# A nanobody against a DUF2480 family protein

The target was a DUF2480 family protein from Bacteroidota.

Target sequence: METKEFRNKVEANGIVTVDLLDYRPTEMAVVFDIKEGLYMGLIVKEKEFRSFLSEHDWEQYQGKPVAILCSVDSIIPTWAYMAVAEKLSDVASHIEFTSPELMDIRLWTELIMQADFESLRGQKVVVRQSSKLAPQLYVAITQVLKPLVKTLMYGEAGLPKVIYKA

Starting nanobody, numbered sequentially along the chain: QGQLVESGGGLVQPGGSLRLSCADAGDTDNILAVAWYRQAPGKERELVARIRSDGNIGYADFVKGRFTISRDNAKSTLYLQMNSLKPEDTAMYYCARFDYDLLSGEVIDYWGQGTRVTVSA

In silico complex, binder last:
């Protein structure tokens, strides 16, 4: 049996289901928080910050997406962000000044935009309702699917909302 | 840029108030931030509140609206109004000023000697 769920849904109602969870990144973002290098929890002091960077375990980020942020509202000079990015560039798969949540959304969106949906051409497609997924993912799948599909729907195959009909 | 001198500490009952003052937390073009820190026995010194040079004010989470930092530029004085004091607020309180030294490009910190706050019945 090739894809029991897929074939049954097509046979039963002619509707193909797309599940955004299938395009989730395999590696979720980890955080580098500049807070860990702050002098007195407030400010970057160059010698102390450079010592922190030299002693930090950069190998923990090997092959992972890294969100650079500072979780406290502190005075961070621009060179400090560059110094962190320089260290991460040797080990991380991706780096961005952002939150880990926004980074995960961006990487997930990228996987959706790069996925091959050609098998859905001319089909009636429902994007599965999934609790707590970011709206950005639904916007992304709409952009990719609208030029391909006969019908684009949201929800469940039995009770979908029509978004677009060719 | 003289010495920073804290005052206004003392013994107070839970729920009480104190106003800490810090003289010589002056206004110069090179000040990055002024702040209050505290250090309880056996603990590390921790940030309580700060004012950045752009006027942005921040508080530690444990403050929860009980303290107010303010600055009187005419008197070169930093204040910490402490209300609804709790026993866990017992600590030595320090004023700090963080300057940017244009010649060296370094941050230079100045500290006072501290003022003791004791909250007990």
């Amino acid at each position: 049996m090739e894809t029991k769920e897929f074939r049954n849904k097509v046979e039963a109602n002619g509707i193909v289901t797309v599940d955004l969870l299938d395009y989730r990144p395999t590696e979720m973002a980890v955080v580098f928080d500049i807070k860990e290098g702050l002098y007195m929890g407030l400010i970057v002091k160059e010698k102390e910050f450079r010592s922190f960077l030299s002693e930090h375990d950069w190998e923990q980020y090997q092959g992972k997406p890294v969100a650079i942020l500072c979780s406290v509202d502190s005075i961070i000079p621009t060179w400090a962000y560059m110094a962190v990015a320089e260290k991460l560039s040797d080990v991380a798969s991706h780096i961005e000044f952002t939150s880990p949540e926004l980074m995960d959304i961006r990487l997930w969106t990228e996987l959706i935009m790069q996925a091959d949906f050609e098998s859905l051409r001319g089909q009636k497609v429902v994007v599965r309702q999934s609790s707590k997924l970011a709206p950005q993912l639904y916007v992304a799948i709409t952009q990719v699917l609208k030029p391909l599909v006969k019908t684009l729907m949201y929800g469940e195959a039995g009770l979908p909302k029509v978004i677009y009909k060719a | 840029q003289g010495q920073l001198v804290e005052s206004g500490g003392g013994l107070v009952q839970p729920g009480g108030s104190l106003r800490l003052s810090c003289a010589d937390a002056g206004d110069t073009d090179n000040i990055l931030a002024v702040a209050w820190y505290r250090q309880a026995p056996g603990k590390e010194r921790e940030l309580v509140a700060r004012i950045r040079s752009d006027g942005n004010i921040g508080y530690a989470d444990f403050v929860k609206g009980r303290f107010t930092i303010s600055r009187d530029n005419a008197k070169s004085t930093l204040y910490l109004q402490m209300n609804s004091l709790k026993p866990e607020d017992t600590a030595m309180y320090y004023c700090a000023r963080f300057d940017y030294d244009l010649l060296s490009g370094e941050v230079i910190d100045y500290w006072g000697q501290g003022t003791r706050v004791t909250v007990s019945a």

All structures and outcomes were computed, not measured by experiment.

## CDR2 and target Asp73

Round 1 made four swaps in the binder: p.Thr28Ile, p.Arg50His, p.Arg52Lys and p.Leu103Ser. Arg50 had rested against target Leu42 and held target Asp73 by a salt bridge and a backbone hydrogen bond, while Arg52 touched target Ile75. Here the swaps raised predicted binding greatly, and this variant became the parent sequence.

His50 lay against both of Arg50's partners and hydrogen-bonded to target Asp73. Lys52 took over the salt bridge, hydrogen-bonded to the backbone of target Ser74 and kept the Ile75 contact. Binder Leu47 also reached target Leu42. Positions 28 and 103 made no lasting contact before or after, so the gain probably came from pairing a compact ring with a nearby positive charge.

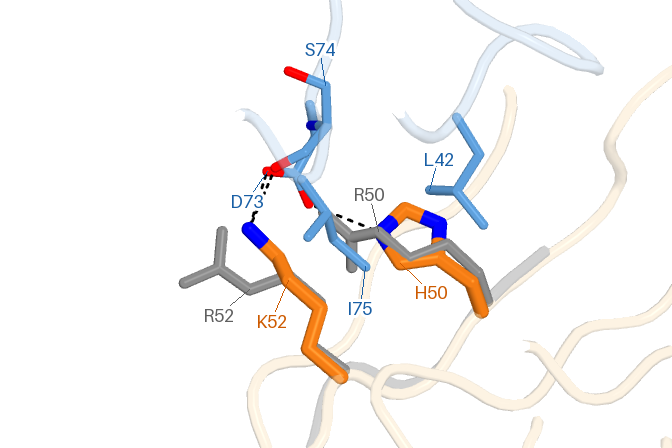
Swaps p.Arg50His and p.Arg52Lys, with old side chains gray, new ones orange, and target Leu42, Asp73, Ser74 and Ile75 blue. Each close-up shows one of several predicted models, with close polar atoms joined by dashes; only those that persist from model to model count as bonds in the text.

Round 2 combined p.His50Arg, p.Asp99Ser and p.Ser103Leu. Of the old residues, only His50 had engaged the target, at Leu42 and Asp73. With these swaps, the modeled association seemed to deteriorate, and the parent sequence stayed. Arg50 touched both partners but traded the hydrogen bond for a salt bridge, perhaps of little use with Lys52 already supplying one.

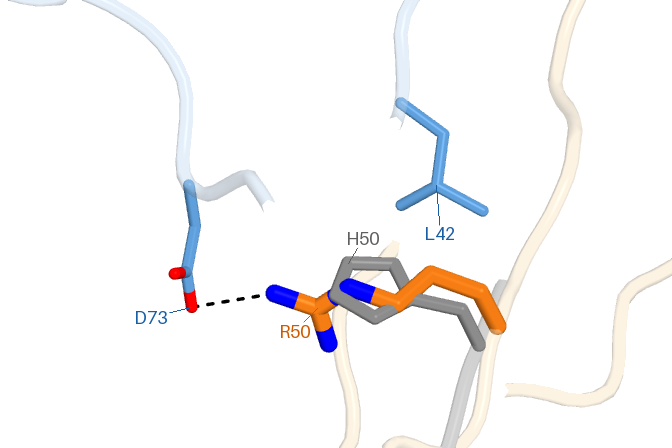
Swap p.His50Arg beside target Leu42 and Asp73.

Round 3 again changed the histidine facing target Leu42 and Asp73, joining p.His50Arg to p.Ser53Gly, p.Asp99Ser and p.Ser104Thr at noncontacting positions. As for this set, the binder ended up binding worse in the prediction. Arg50 formed its salt bridge, but binder Leu47 lost target Leu42. The longer side chain may have fitted less neatly.

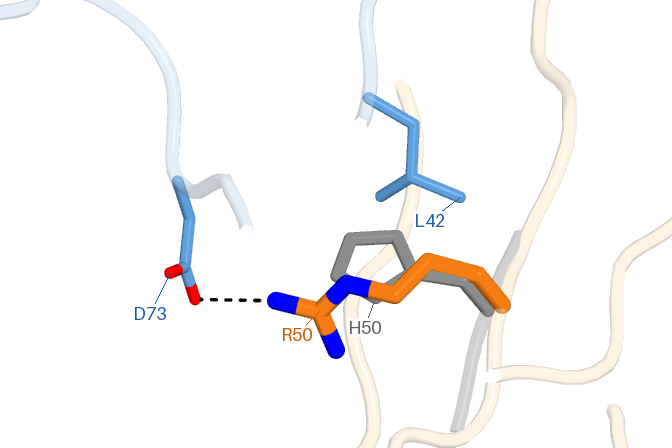
Target Leu42 and Asp73 around p.His50Arg.

## CDR3, its neighbors and the target's Tyr39–Lys45 loop

Round 4 introduced p.His50Val, p.Phe98Arg, p.Val107Trp and p.Asp109Met. Besides His50's contacts, these involved Phe98 against target Tyr39, Leu42 and Ile43, Val107 against target Ile43, and Asp109's hydrogen bond to target Tyr39 and salt bridge to target Lys45. The swaps were expected to lower affinity sharply. The binder could not be placed reliably, so its new contacts were unknown. Putting a charge on a hydrophobic patch while removing a salt bridge was a plausible cause.

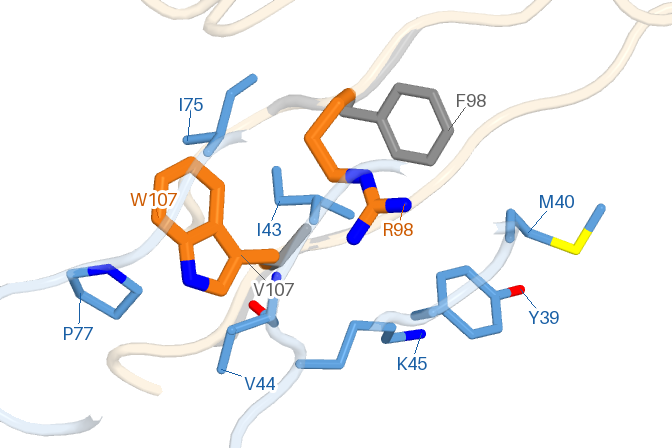
Swaps p.Phe98Arg and p.Val107Trp laid onto the parent's pose, near target Tyr39, Ile43 and Lys45.

Round 5 tried p.Phe98Leu, p.Glu106Tyr, p.Val107Ile and p.Asp109Pro. Glu106 had sat near the like charge of target Glu46, and the others had held the target loop. This combination, as modeled, appeared to impair binding severely, with no dependable arrangement of the complex. Any relief of repulsion was presumably outweighed by losing Phe98's ring or Asp109's carboxylate, or by proline constraining the backbone.

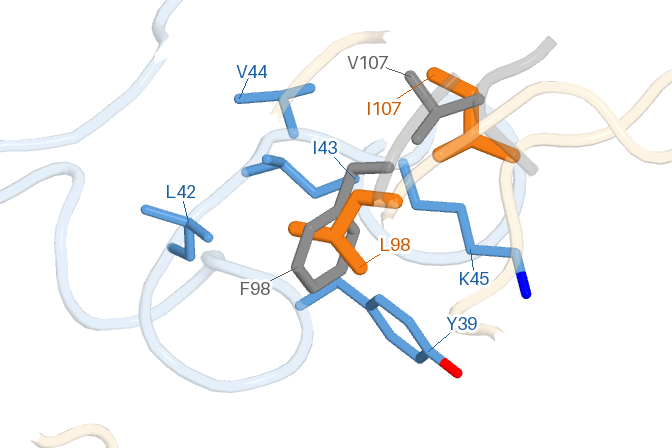
Swaps p.Phe98Leu and p.Val107Ile near target Tyr39, Leu42 and Ile43.

Round 6 brought p.His50Arg together with p.Ser103Leu, p.Ser104Thr and p.Gly105Leu. His50 had met target Leu42 and Asp73, Gly105 had grazed target Glu46, and the serines had no stable partners. Here the swaps lowered predicted binding. Arg50 again exchanged the hydrogen bond for a salt bridge, and none of the new CDR3 residues held the target, so the added leucines apparently offered no extra packing.

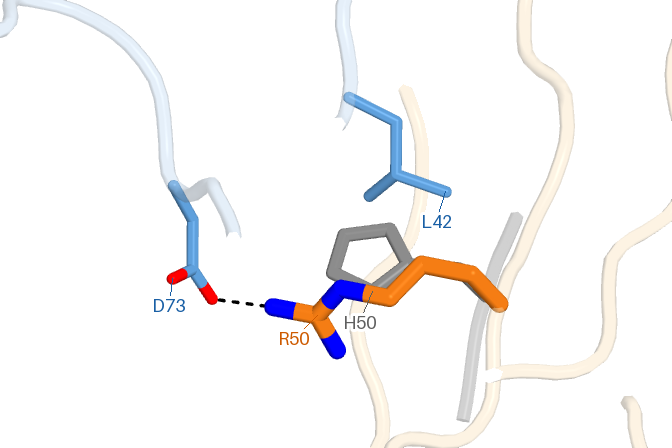
Swap p.His50Arg with target Leu42 and Asp73.

Round 7 made p.Leu32Tyr, p.Ala33Ser and p.Phe98Met. Leu32 had shared target Ile43 with Phe98, and Ala33 had brushed target Leu42 and Ile75. With these swaps, the computed association seemed to deteriorate greatly. No trustworthy placement emerged, but reshaping this hydrophobic cluster and adding hydroxyl groups may have spoiled its fit.

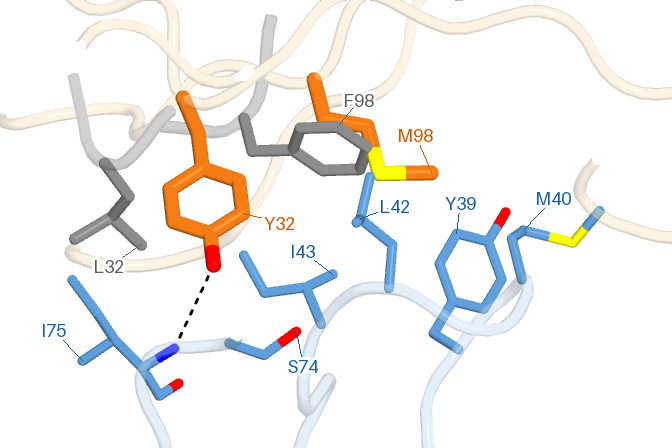
Swaps p.Phe98Met and p.Leu32Tyr near target Tyr39, Leu42 and Ile43.

## The rim and center of the interface

Round 8 tested p.Asn56Ser, p.Leu102Ala and p.Ser104Thr, all at positions without lasting target contact. As for this trio, the binder ended up binding better in the prediction, and it became the parent sequence. The new residues did not engage the target either, so contacts did not explain the gain.

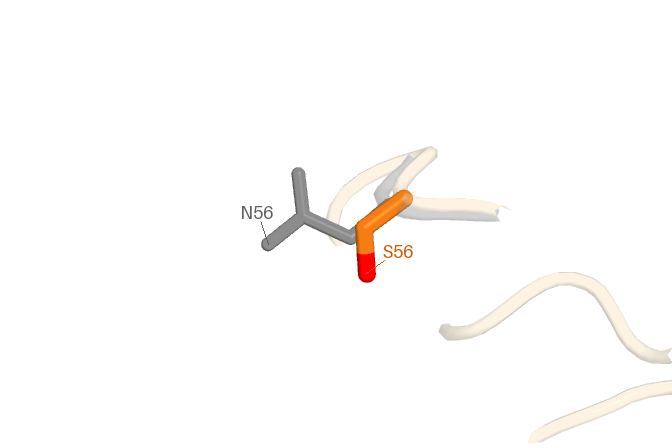
Swap p.Asn56Ser, with no target residue close enough to draw.

Round 9 combined p.Ile57Leu, p.Gly58Asp and p.Phe98Tyr. Ile57 and Gly58 had skimmed target Asp73, while Phe98 lay against target Tyr39, Leu42 and Ile43. These swaps were expected to lower affinity and were not kept. Tyr98 preserved all three contacts, and Leu57 made none. Asp58 pressed against target Asp73, making repulsion between the two acids the likeliest cost.

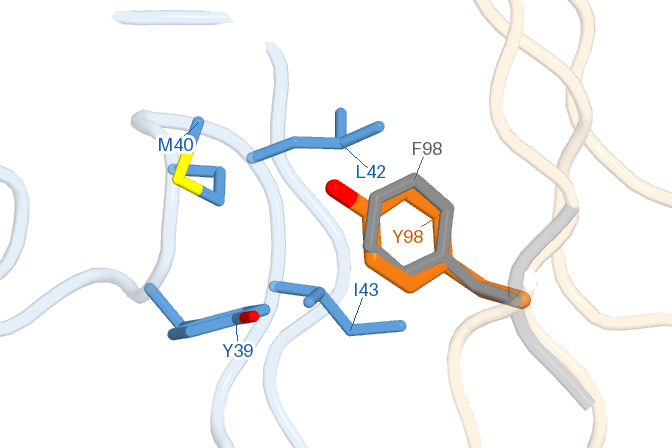
Swap p.Phe98Tyr among target Tyr39, Met40, Leu42 and Ile43.

## Across both target loops

Round 10 introduced p.Ala33Val, p.Lys52Thr and p.Val107Tyr. Ala33 had lightly touched target Leu42 and Ile75, Lys52 had spanned target Asp73 to Ile75, and Val107 had rested on target Ile43 and Lys45. What was modeled in this case appeared to impair binding severely.

Val33 reached target Ile43 and Tyr107 added target Val44, but binder Leu32 lost Ile43. Thr52 kept only target Ile75, and binder His50 lost its packing against target Asp73, bonding to its backbone instead. The extra hydrophobic contact seemingly could not replace the polar network.

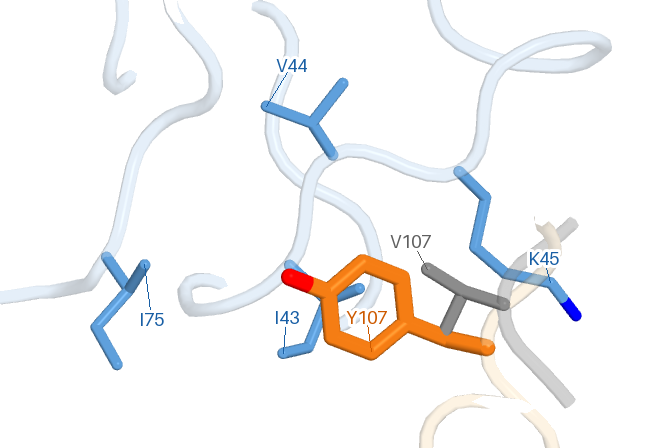
Swap p.Val107Tyr beside target Ile43, Val44, Lys45 and Ile75.

Round 11 made p.Lys52Leu, p.Val107Ile and p.Ile108Leu. Lys52 and Val107 had the partners just described, and Ile108 had none. Here the swaps lowered predicted binding steeply. Contacts at 107 and 108 were unchanged. Leu52 lay against target Ser74 and Ile75 without a salt bridge or hydrogen bond, and His50 shifted as in round 10. This pointed to the loss of lysine's charged tip.

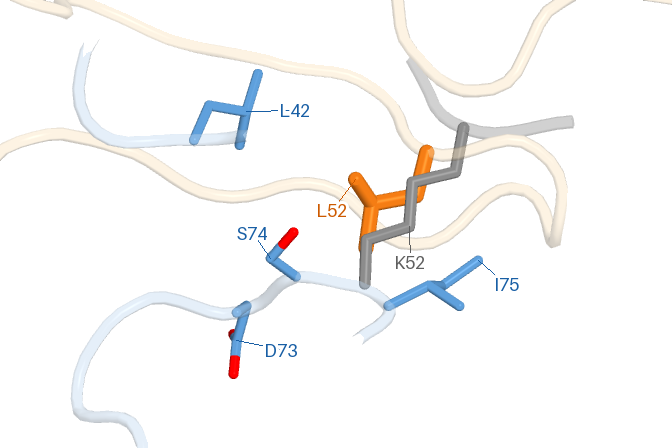
Swap p.Lys52Leu near target Asp73, Ser74 and Ile75.

Round 12 tried p.Leu32Gln, p.Ile57Thr, p.Gly58Ala and p.Asp109Gly. Leu32 had covered target Ile43, positions 57 and 58 had grazed target Asp73, and Asp109 had held target Tyr39 and Lys45. With these swaps, the modeled association seemed to deteriorate sharply. Gly109 lost both partners and Gln32 scarcely reached Ile43, probably the main costs. Ala58 settled against target Asp73, while binder His50 again switched to that residue's backbone.

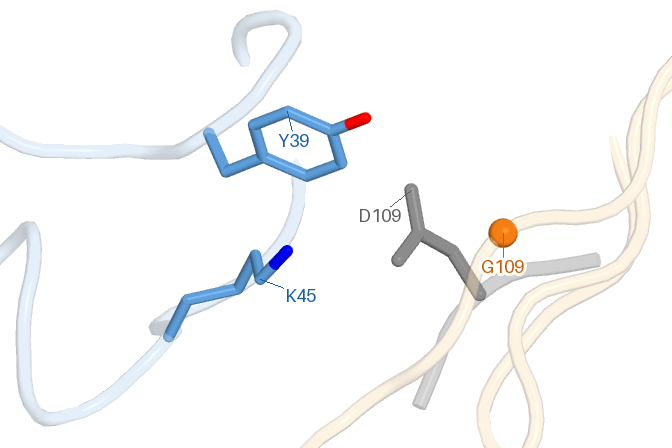
Swap p.Asp109Gly beside target Tyr39 and Lys45.

Round 13 combined p.Ile28Thr, p.Asp29Ser, p.His50Arg and p.Ser53Gly. Only His50 had steady partners, target Leu42 and Asp73. As for these swaps, the binder ended up with worse predicted binding. Arg50 kept Leu42 and formed its salt bridge without histidine's hydrogen bond. The recurring result suggested that histidine suited this site better, although the swap was never tested alone.

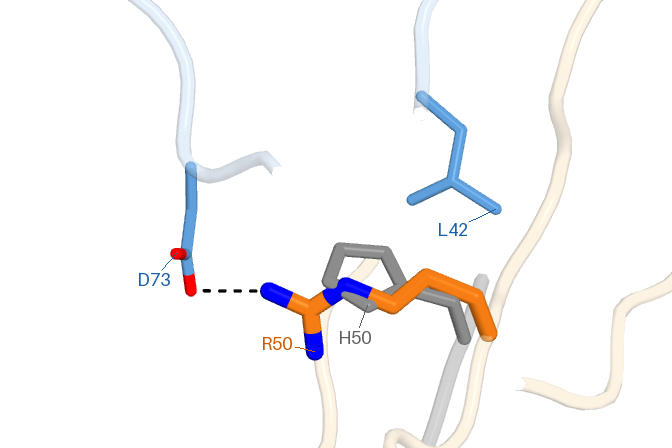
Swap p.His50Arg facing target Leu42 and Asp73.

## Around target Ile43

Round 14 made p.Leu32Asp, p.His50Phe and p.Phe98Val. Leu32 and Phe98 had both touched target Ile43, and His50 had hydrogen-bonded to target Asp73. These swaps were expected to lower affinity greatly. The complex was too uncertain to read, but aspartate suits a hydrophobic neighbor poorly, phenylalanine lacks histidine's hydrogen-bonding nitrogens, and valine covers less surface than a ring. Any of these could have contributed.

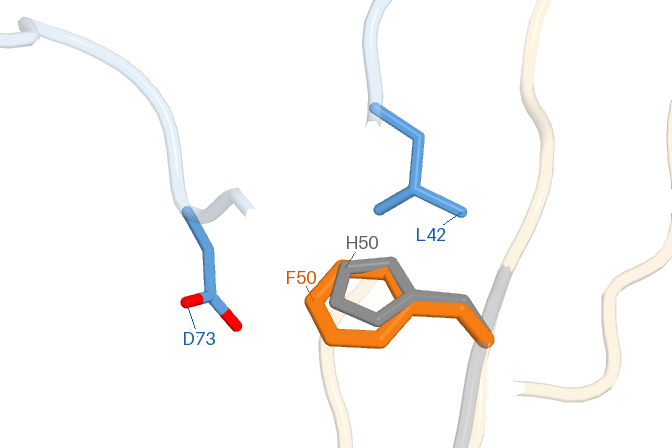
Swap p.His50Phe laid onto the parent's pose, beside target Leu42 and Asp73.

Round 15 introduced p.Leu32Asp, p.Gly58Gln and p.Val107Gln. Leu32 and Val107 had leaned on target Ile43, and Gly58 had brushed target Asp73. This set, as modeled, appeared to impair binding severely and gave no reliable placement. Surrounding an isoleucine with polar groups probably removed hydrophobic packing without offering hydrogen bonds in return.

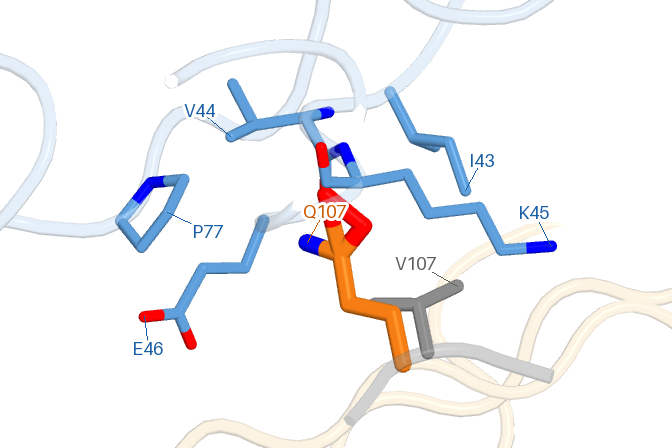
Swap p.Val107Gln near target Ile43, Val44 and Lys45.

Round 16 tested p.Leu32Met, p.Lys52Leu, p.Val107Ala and p.Asp109Gly. Leu32 and Val107 had contacted target Ile43, while Lys52 and Asp109 formed salt bridges to target Asp73 and Lys45, respectively. Here the swaps lowered predicted binding greatly. Met32 retained Ile43, but Ala107 hardly reached the target, both bridges vanished, and His50 shifted as before. The lost charge pairs were the likeliest explanation.

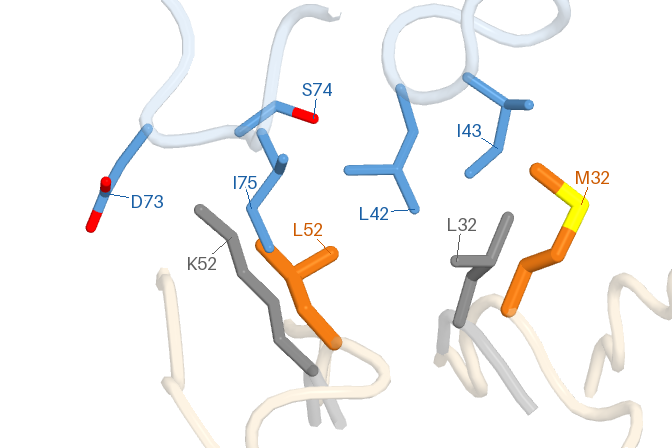
Swaps p.Lys52Leu and p.Leu32Met near target Ile43, Asp73, Ser74 and Ile75.

Round 17 combined p.Leu32Trp, p.Ile57Leu, p.Phe98His and p.Val107Gly. Ile57 had skimmed target Asp73, and the other three had clustered around target Ile43. With these swaps, the computed association seemed to deteriorate steeply. No credible pose remained, perhaps because the cluster became bulkier at 32, more polar at 98 and hollow at 107.

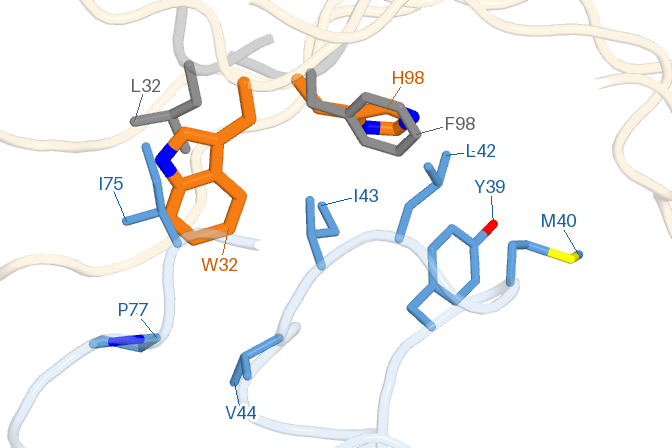
Swaps p.Phe98His and p.Leu32Trp near target Tyr39, Leu42 and Ile43.

## The whole interface

The best design was the parent sequence from round 8, carrying p.Thr28Ile, p.Arg50His, p.Arg52Lys, p.Asn56Ser, p.Leu102Ala, p.Leu103Ser and p.Ser104Thr. It was predicted to bind far better than the start, with moderate confidence in its interface.

Final sequence: QGQLVESGGGLVQPGGSLRLSCADAGDIDNILAVAWYRQAPGKERELVAHIKSDGSIGYADFVKGRFTISRDNAKSTLYLQMNSLKPEDTAMYYCARFDYDASTGEVIDYWGQGTRVTVSA

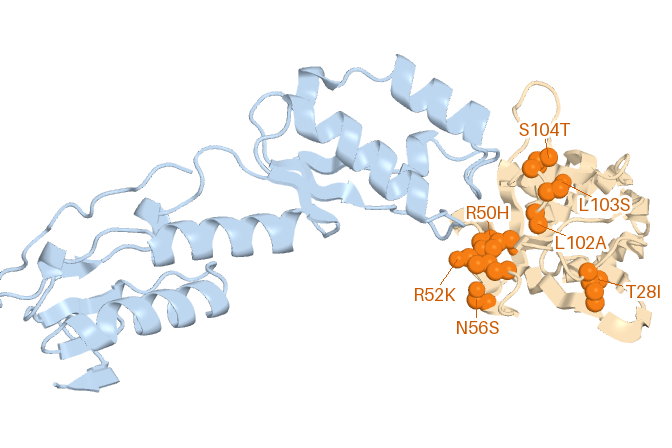
The final complex, with the target pale blue, the binder pale orange and side chains that differ from the start as orange spheres.

The predictions favored a hydrophobic center supported by polar anchors. Binder Leu32, Phe98 and Val107 gathered around target Ile43, with the aromatic ring also covering target Tyr39 and Leu42. In the binder's framework, Tyr37, Arg45 and Trp111 held target Met40 and Leu47 met target Leu42, though none of these was varied. The favored anchors were a compact, hydrogen-bonding His50 and a positive Lys52 at target Asp73, and an acidic Asp109 at target Tyr39 and Lys45.

Because swaps always came in groups, preferences at single positions remained inferences. The predictions disfavored designs with arginine at binder position 50, an uncharged residue at 52 or 109, an acid at 58, or polar or very differently sized side chains at 32, 98 and 107.